# Exploring a minibinder's interface with FliH

The target is the flagellar assembly protein FliH from Novosphingobium.

Target sequence: MSDVSTAERVPLSGLGAATGFRIDRRFAGAPHPEHPTVAEDAMARAYADGFAAGTAEAEAQSLGRREADERAHQALTLRFARLDASLEEELRLRLRDTVAALCESAIAPVALDREALAERVARCVAMLARADDERVIRLNPDDIALLSPEMMQQWEVRPDPSLDRGDIRVEGASGGVEDGPATWRQAIAEALHLC

Starting binder: SLDENFKENIKKLKELIEELKSYFENGGKSILKIVEEFSSAVIVFIKFYIKLVETIPNSEEKQKELSEILEEVKELKEKTEEKLEELS

This is the structural model for those sequences.
């Protein structure tokens, strides 16, 4: 059984090329024993066995080197991916701090401003269904101190210490309205997936 | 004062938006996802800031300035989503 017809392109060395089998010159010059036909068959078989073993060993070494190179490349790729993820997380945290600082800088001055608070209360009241509803306004106790006596007479205002400064809750017969920094902070936090 | 606070906040908001635009121009897919997320968050912030500024008397110019910035960030978000779709 000869496998010489399984031609593969491009040997790195010229030995064992596809056309016609050539006997190595070292074997061709070797003395034959007194049984040349049997000795010639044994020599050819030994040569073929040695060539097959050498080829298999070279292929195994080449495969092992390729596998080691592949593992090294994969390890480097994973290390770079971890660095990229760490840098991305650092960027996300910095941007979150920036947006949070901007949010606080915008909210706090207006939330504590007397005229802005009164206007926001009036808007919340106007959002409820009209007319015949009695509307109860809940504010932080410190915010009630900012309202004028005229506003306190116009609206039924009750302190609610569970509300943060600037938060407004208006309740009527058919429902309620909320507005304020707590609602806005939560909406921004949800947009940043901080909940 | 509220005017000085508004001017400072607008300055910082514009700086943040320019930073996001830089990441949009120079970023790969993972950075573009960050740009999309933070563009969305900035849009939410600006919408609430407009509502807050509306409670201040004679604030029409502040509202207009915020609305222009809002449209700028919406455009950045849309471009970012398109670029992410191209990369998917």

All structures and binding effects here are computed estimates, which only experiments could confirm.

## Contacts along both binder helices

Round 1 applies p.Asn9Trp and p.Phe38Ile to the starting binder, our template, and predicted affinity holds steady. On the first helix, Trp9 trades a hydrogen bond to target Ser105 for one to the backbone of Leu102. On the second, Ile38 keeps target Leu95 and Arg96 but cannot match the phenylalanine's reach to Arg92, Val99 and Leu192. The changes may offset each other, or both may matter little. Neither is kept.

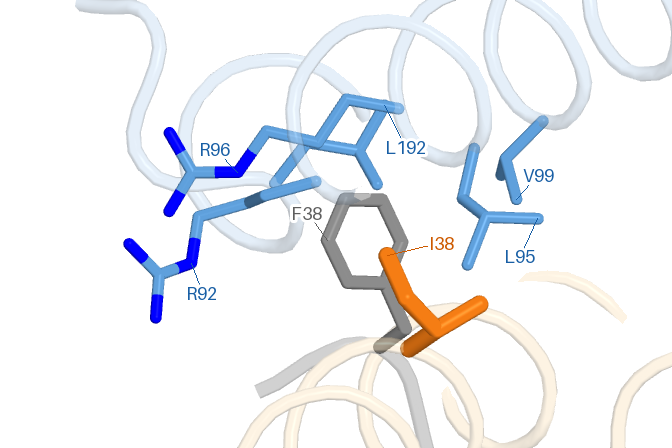
The p.Phe38Ile site beside target Arg92, Leu95, Arg96, Val99 and Leu192, with the old side chain gray, the new one orange and target residues blue. Each close-up shows one of several predicted models, with close polar atoms joined by dashes; only those that persist from model to model count as bonds in the text.

Round 2 pairs p.Phe45Gly with p.Leu52Arg, for a predicted loss. Binder Phe45 covers a nonpolar patch of target Leu102, Cys103, Ala106 and Ile188, whereas glycine only grazes Cys103. Arg52 still meets target Val110 and Trp184, but brings a charge to a greasy surface. Either the lost ring or the new charge could be responsible, and both mutations are dropped.

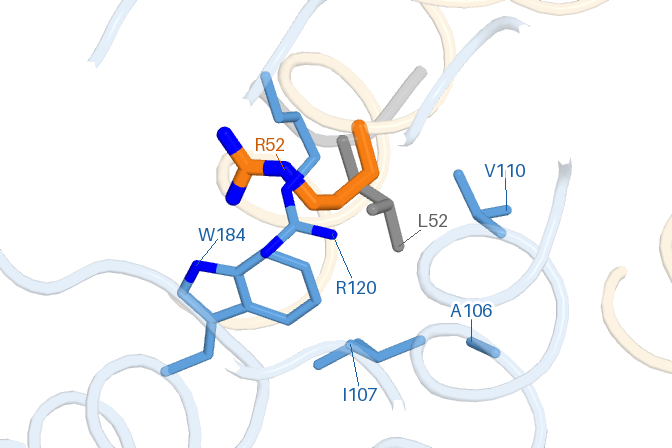
Binder p.Leu52Arg with target Val110, Trp184 and their neighbors.

With p.Asn9Gln and p.Phe38Arg in round 3, predicted affinity barely moves. Gln9 preserves the hydrogen bond to target Ser105. Arg38 lies along much of the surface that phenylalanine covered and bonds to the backbone of target Arg92, though it also brings like charges together. Its long hydrocarbon stem may partly stand in for the ring. The template stays.

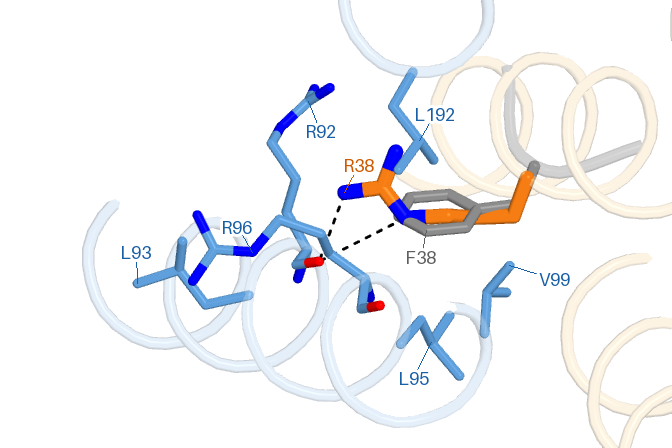
Binder p.Phe38Arg among target Arg92, Leu95, Arg96 and Leu192.

Round 4, p.Asn9Asp with p.Ile34Val, also leaves the prediction level. Asp9 hydrogen-bonds to target Ser105 as asparagine did, and Val34, on the second helix, still nestles against target Glu88, Leu91 and Arg92. These conservative swaps preserve the contacts and are not carried forward.

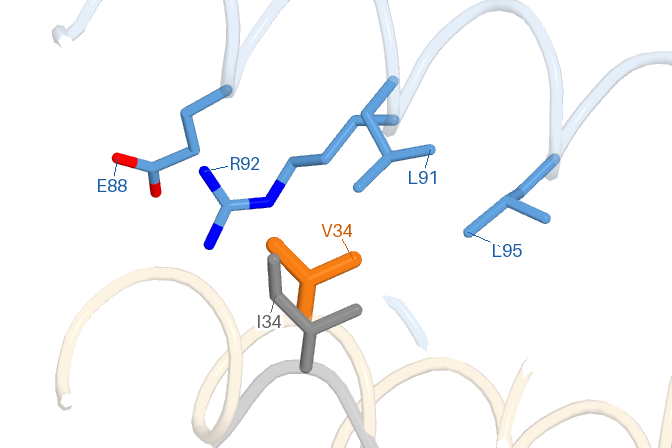
Binder p.Ile34Val next to target Glu88, Leu91 and Arg92.

In round 5, p.Leu2Ile and p.Phe38Val bring neither a predicted gain nor a loss. Near the binder's N-terminus, Ile2 only brushes target Pro109, where leucine sat snugly. Val38 retains just Leu95 from the phenylalanine's broad footprint on the target. Shedding so much contact at no clear cost suggests that neither original side chain is essential, though the template retains both.

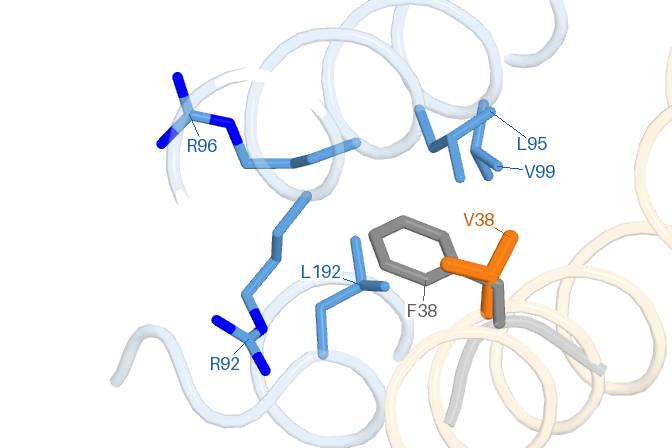
Binder p.Phe38Val with target Arg92, Leu95, Arg96, Val99 and Leu192.

## The second helix and the target surface from Leu91 to Leu192

Round 6 introduces p.Ala41Lys and p.Phe48Asp, and predicted affinity falls. The binder adopts a different pose. Lys41 meets target Leu95, whereas alanine sat against Leu192, and Asp48 finds no lasting partner in place of the ring's contacts with target Trp184 and Ala187. Charges on this nonpolar face probably disfavor the original fit, but their effects cannot be separated. Both are discarded.

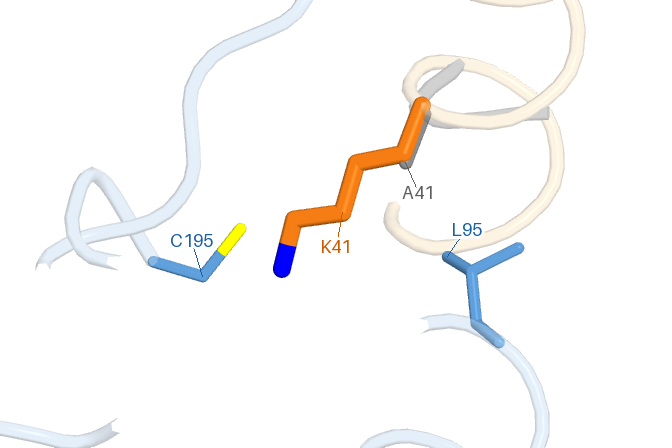
Binder p.Ala41Lys near target Leu95 and Cys195, with the old binder laid onto the new pose.

Round 7 combines p.Ile34Val with p.Phe48Gly, and the predicted result is a tie. Val34 again keeps the isoleucine's target partners, while Gly48 makes only glancing contact with target Trp184. Since the ring can go without a clear penalty, Phe48 seems to contribute little, and the previous loss probably owes more to what was added than to what was removed. The template is unchanged.

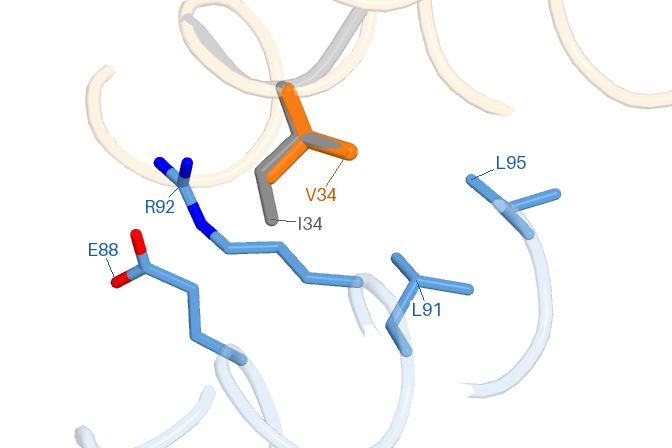
Binder p.Ile34Val by target Glu88, Leu91 and Arg92, with the old binder superimposed on the new pose.

A predicted loss follows p.Leu20Phe and p.Phe38Asn in round 8. On the first helix, Leu20 only skimmed target Leu95, and its bulkier replacement leans on Leu91. Asn38 is left with faint contacts. The pose shifts, and binder Asn5 loses its hold on target Ser105 and Pro109. Added bulk at 20 may displace the helix, or a short polar group at 38 may suit Leu95 poorly. Neither mutation stays.

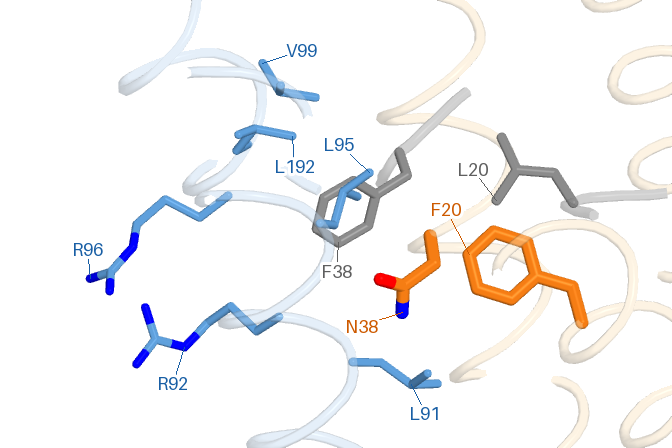
Binder p.Leu20Phe and p.Phe38Asn around target Leu91, Arg92 and Leu95.

## The first helix along target Leu91 to Ala106

Round 9 tries p.Leu16Phe and p.Glu19Asp, with no real change in predicted affinity. Phe16 extends the leucine's contact with target Thr98 to Leu95 and Val99. The shorter Asp19 loses the salt bridge to target Arg94, and binder Tyr23 loses its hydrogen bond to that arginine too. Extra nonpolar contact may compensate for the missing polar links. The pair is set aside.

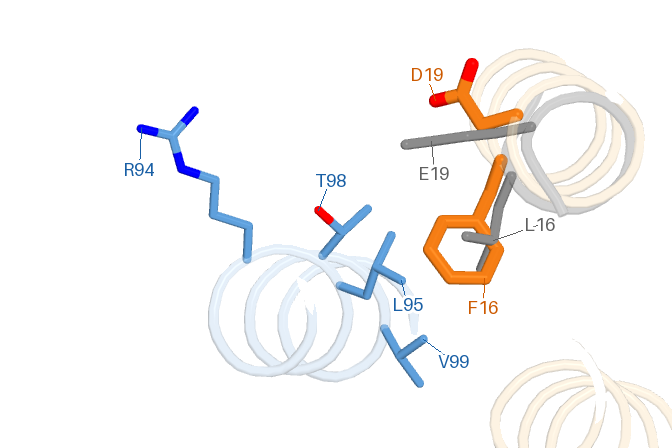
Binder p.Leu16Phe and p.Glu19Asp facing target Arg94, Leu95, Thr98 and Val99.

The prediction is similarly flat for p.Lys12Ile and p.Leu13Asp in round 10. Both new side chains rest against target Leu102, which the originals hardly reached. Isoleucine is a natural partner for leucine and aspartate is not, so a benefit and a cost may cancel. The template remains as it was.

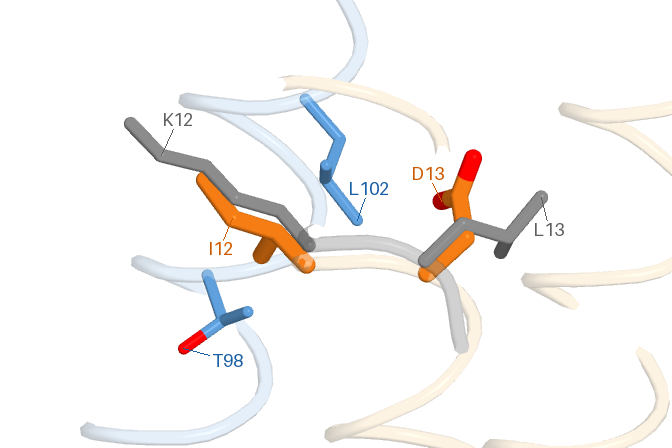
Binder p.Lys12Ile and p.Leu13Asp beside target Thr98 and Leu102.

Round 11 brings p.Asn9Leu and p.Glu54Tyr, and predicted binding stays about the same. Leu9 gives up the hydrogen bond to target Ser105 but spreads over Leu102 and Ala106. At the far end of the second helix, Tyr54 loses the glutamate's salt bridge and backbone hydrogen bond to target Arg123. These polar links appear replaceable, perhaps because water competes for them. Neither mutation is adopted.

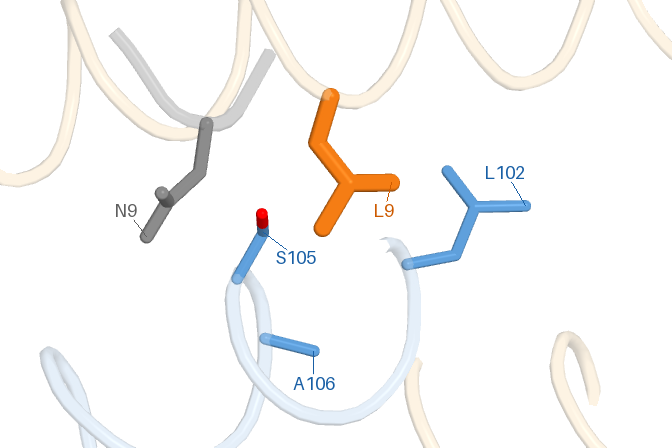
Binder p.Asn9Leu against target Leu102, Ser105 and Ala106.

For p.Tyr23Asp and p.Lys51Leu in round 12, the prediction is again a draw. Asp23 lacks the tyrosine's hydrogen bond to target Arg94 and scarcely reaches Leu91, but binder Leu20 and Ile31 settle against target Leu95 and Leu91, possibly making up the difference. Position 51, on the second helix, stays at the fringe of target Arg123 with either side chain. The template stands.

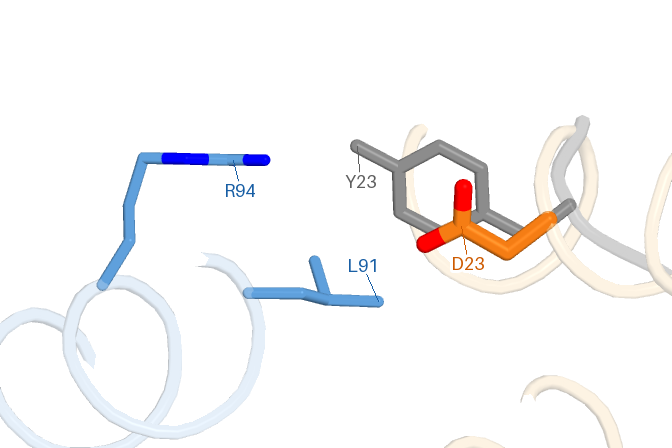
Binder p.Tyr23Asp near target Leu91 and Arg94.

## Target Leu95, Trp184 and the surrounding surface

Round 13 joins p.Phe38Ile to p.Phe48Ile, and predicted affinity rises. Ile38 makes the same reduced contacts as in round 1. Ile48 keeps target Trp184 and exchanges Ala187 for Ile188, while binder Ala41 picks up target Ala191. A compact, branched side chain may fit between Trp184 and Ile188 better than a flat ring. Because Ile38 brought no gain with its earlier partner, Ile48 is the likelier contributor, though it is not tested alone. Both enter the template.

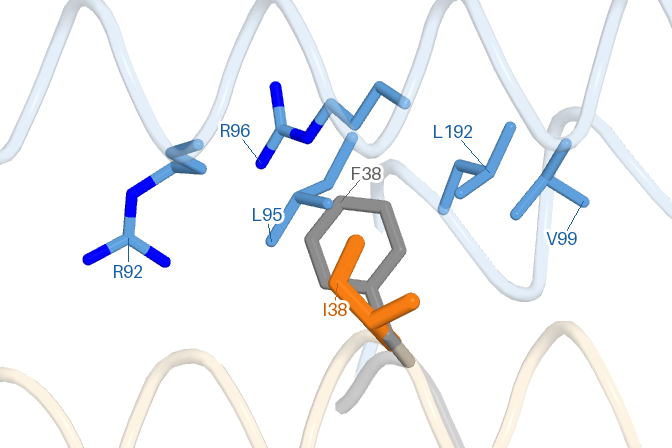
Binder p.Phe38Ile with target Arg92, Leu95, Arg96, Val99 and Leu192.

Round 14 adds p.Leu13Met and p.Thr55Arg, giving a predicted loss. In this template binder Leu13 sits against target Leu102, and methionine loosens that contact. At the end of the second helix, Arg55 keeps the threonine's contacts with target Glu119 and Arg120, but loses Ala116 and comes close to the positive Arg123. Charge repulsion is a plausible cause, as is the looser fit at 13. Both are left behind.

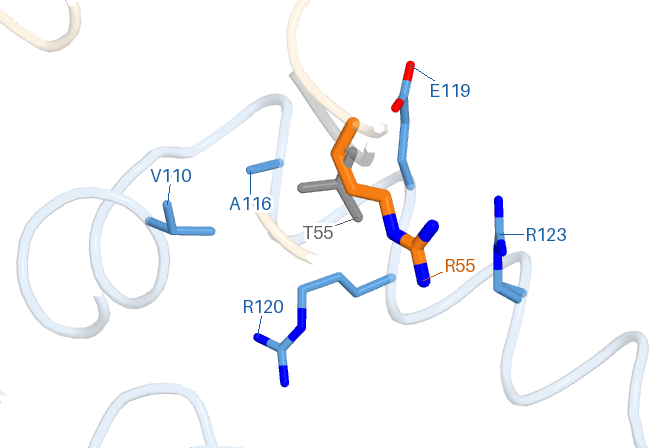
Binder p.Thr55Arg among target Ala116, Glu119, Arg120 and Arg123.

In round 15, p.Ile38Phe and p.Leu52Ile yield a predicted gain. The restored Phe38 holds target Leu95 and Arg96 and also reaches Arg92 and Cys195, and binder Ile34 regains target Leu91. Ile52 touches the same target residues as leucine: Ile107, Val110 and Trp184. The ring's wider coverage may help, or isoleucine may fit its patch better in a way the contacts do not reveal. This pair becomes part of the template.

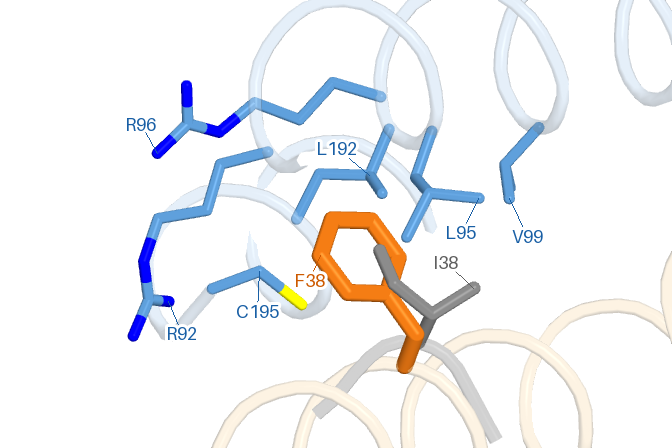
Binder p.Ile38Phe amid target Arg92, Leu95, Arg96 and Cys195.

## The target patches around Ser105 and Trp184

Round 16 makes p.Asn5Thr and p.Asn9Thr, and predicted affinity is essentially unchanged. Thr5 gives up the asparagine's hydrogen bonds to target Ser105 and rests against Pro109, while the hydroxyl-bearing Thr9 maintains its own bond to Ser105. As before, this end of the first helix seems accommodating. The template keeps its asparagines.

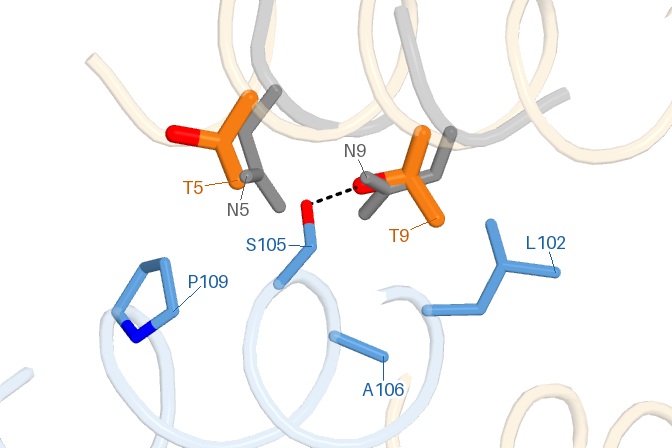
Binder p.Asn5Thr and p.Asn9Thr beside target Ser105 and Pro109.

With p.Ile48Arg and p.Ile56Val in round 17, predicted affinity falls sharply. Arg48 still touches target Trp184 but loses Ile188, and binder Glu37 and Phe38 slip off target Cys195. Position 56, in the loop after the second helix, only grazes target Val110 before and after. That points to the charged side chain in a nonpolar site as the likelier cause. Neither is retained.

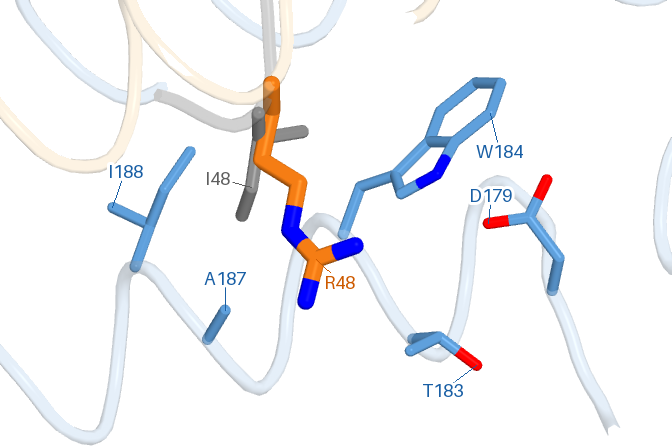
Binder p.Ile48Arg next to target Trp184, Ala187 and Ile188.

Round 18 tests p.Glu19Gln with p.Ile48Asn, and the predicted loss is large. Gln19 forfeits the salt bridge to target Arg94, and binder Tyr23 loses its bond there as well. Asn48, like arginine, keeps target Trp184 but not Ile188. The Arg94 links were lost without a net penalty in round 9, so suspicion falls mainly on position 48, where even an uncharged polar group seems a poor substitute for isoleucine. The template stays.

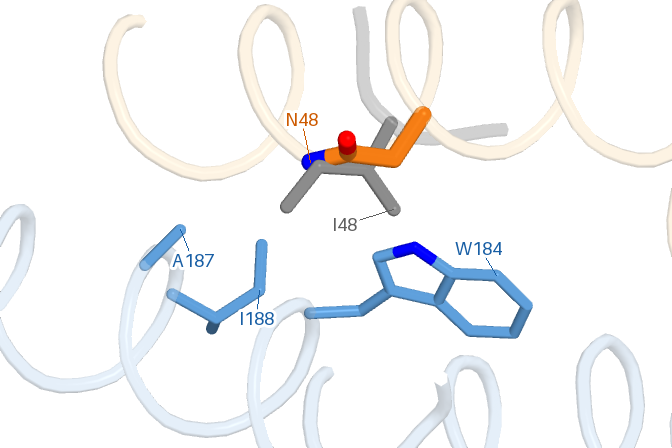
Binder p.Ile48Asn with target Trp184, Ala187 and Ile188.

## What FliH wants from a binder

The best design is the template from round 15. It differs from the start only by p.Phe48Ile and p.Leu52Ile, yet shows a large predicted gain and a confidently modelled interface.

Final binder: SLDENFKENIKKLKELIEELKSYFENGGKSILKIVEEFSSAVIVFIKIYIKIVETIPNSEEKQKELSEILEEVKELKEKTEEKLEELS

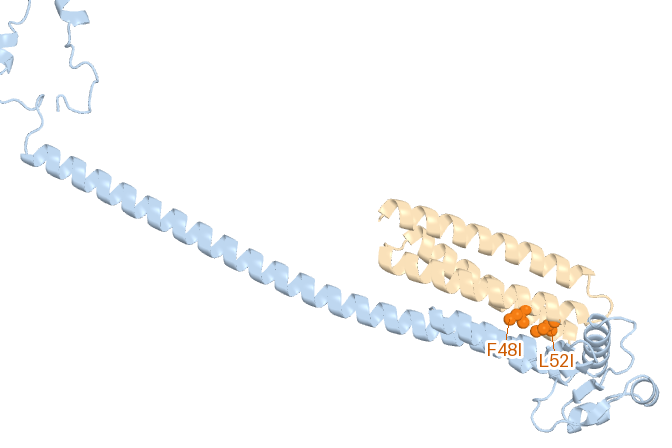
The final complex, with the target pale blue, the binder pale orange and the side chains that differ from the start as orange spheres.

The predictions favor a nonpolar stripe along the binder's second helix. The strongest case is for isoleucine at 48, against target Trp184 and Ile188. The best design flanks it with Phe45 over target Leu102, Cys103 and Ala106, and Ile52 against target Ile107, Val110 and Trp184, while small Ala41 and Val44 meet target Ala191. Phenylalanine at 38 covers the area around target Leu95, although isoleucine, valine and arginine are tolerated there in the starting background.

The polar contacts look more flexible. Binder Asn5 and Asn9 bond to target Ser105, Glu19 and Tyr23 to Arg94, and Glu54 to Arg123, but each can be replaced in some combination without a predicted loss.

Above all, the predictions argue against polar or charged side chains at binder position 48. More tentatively, since each comes from a paired change, they disfavor glycine at 45, lysine at 41, arginine at 52, asparagine at 38, a bulky ring at 20, methionine at 13, and a positive charge at 55 beside target Arg123.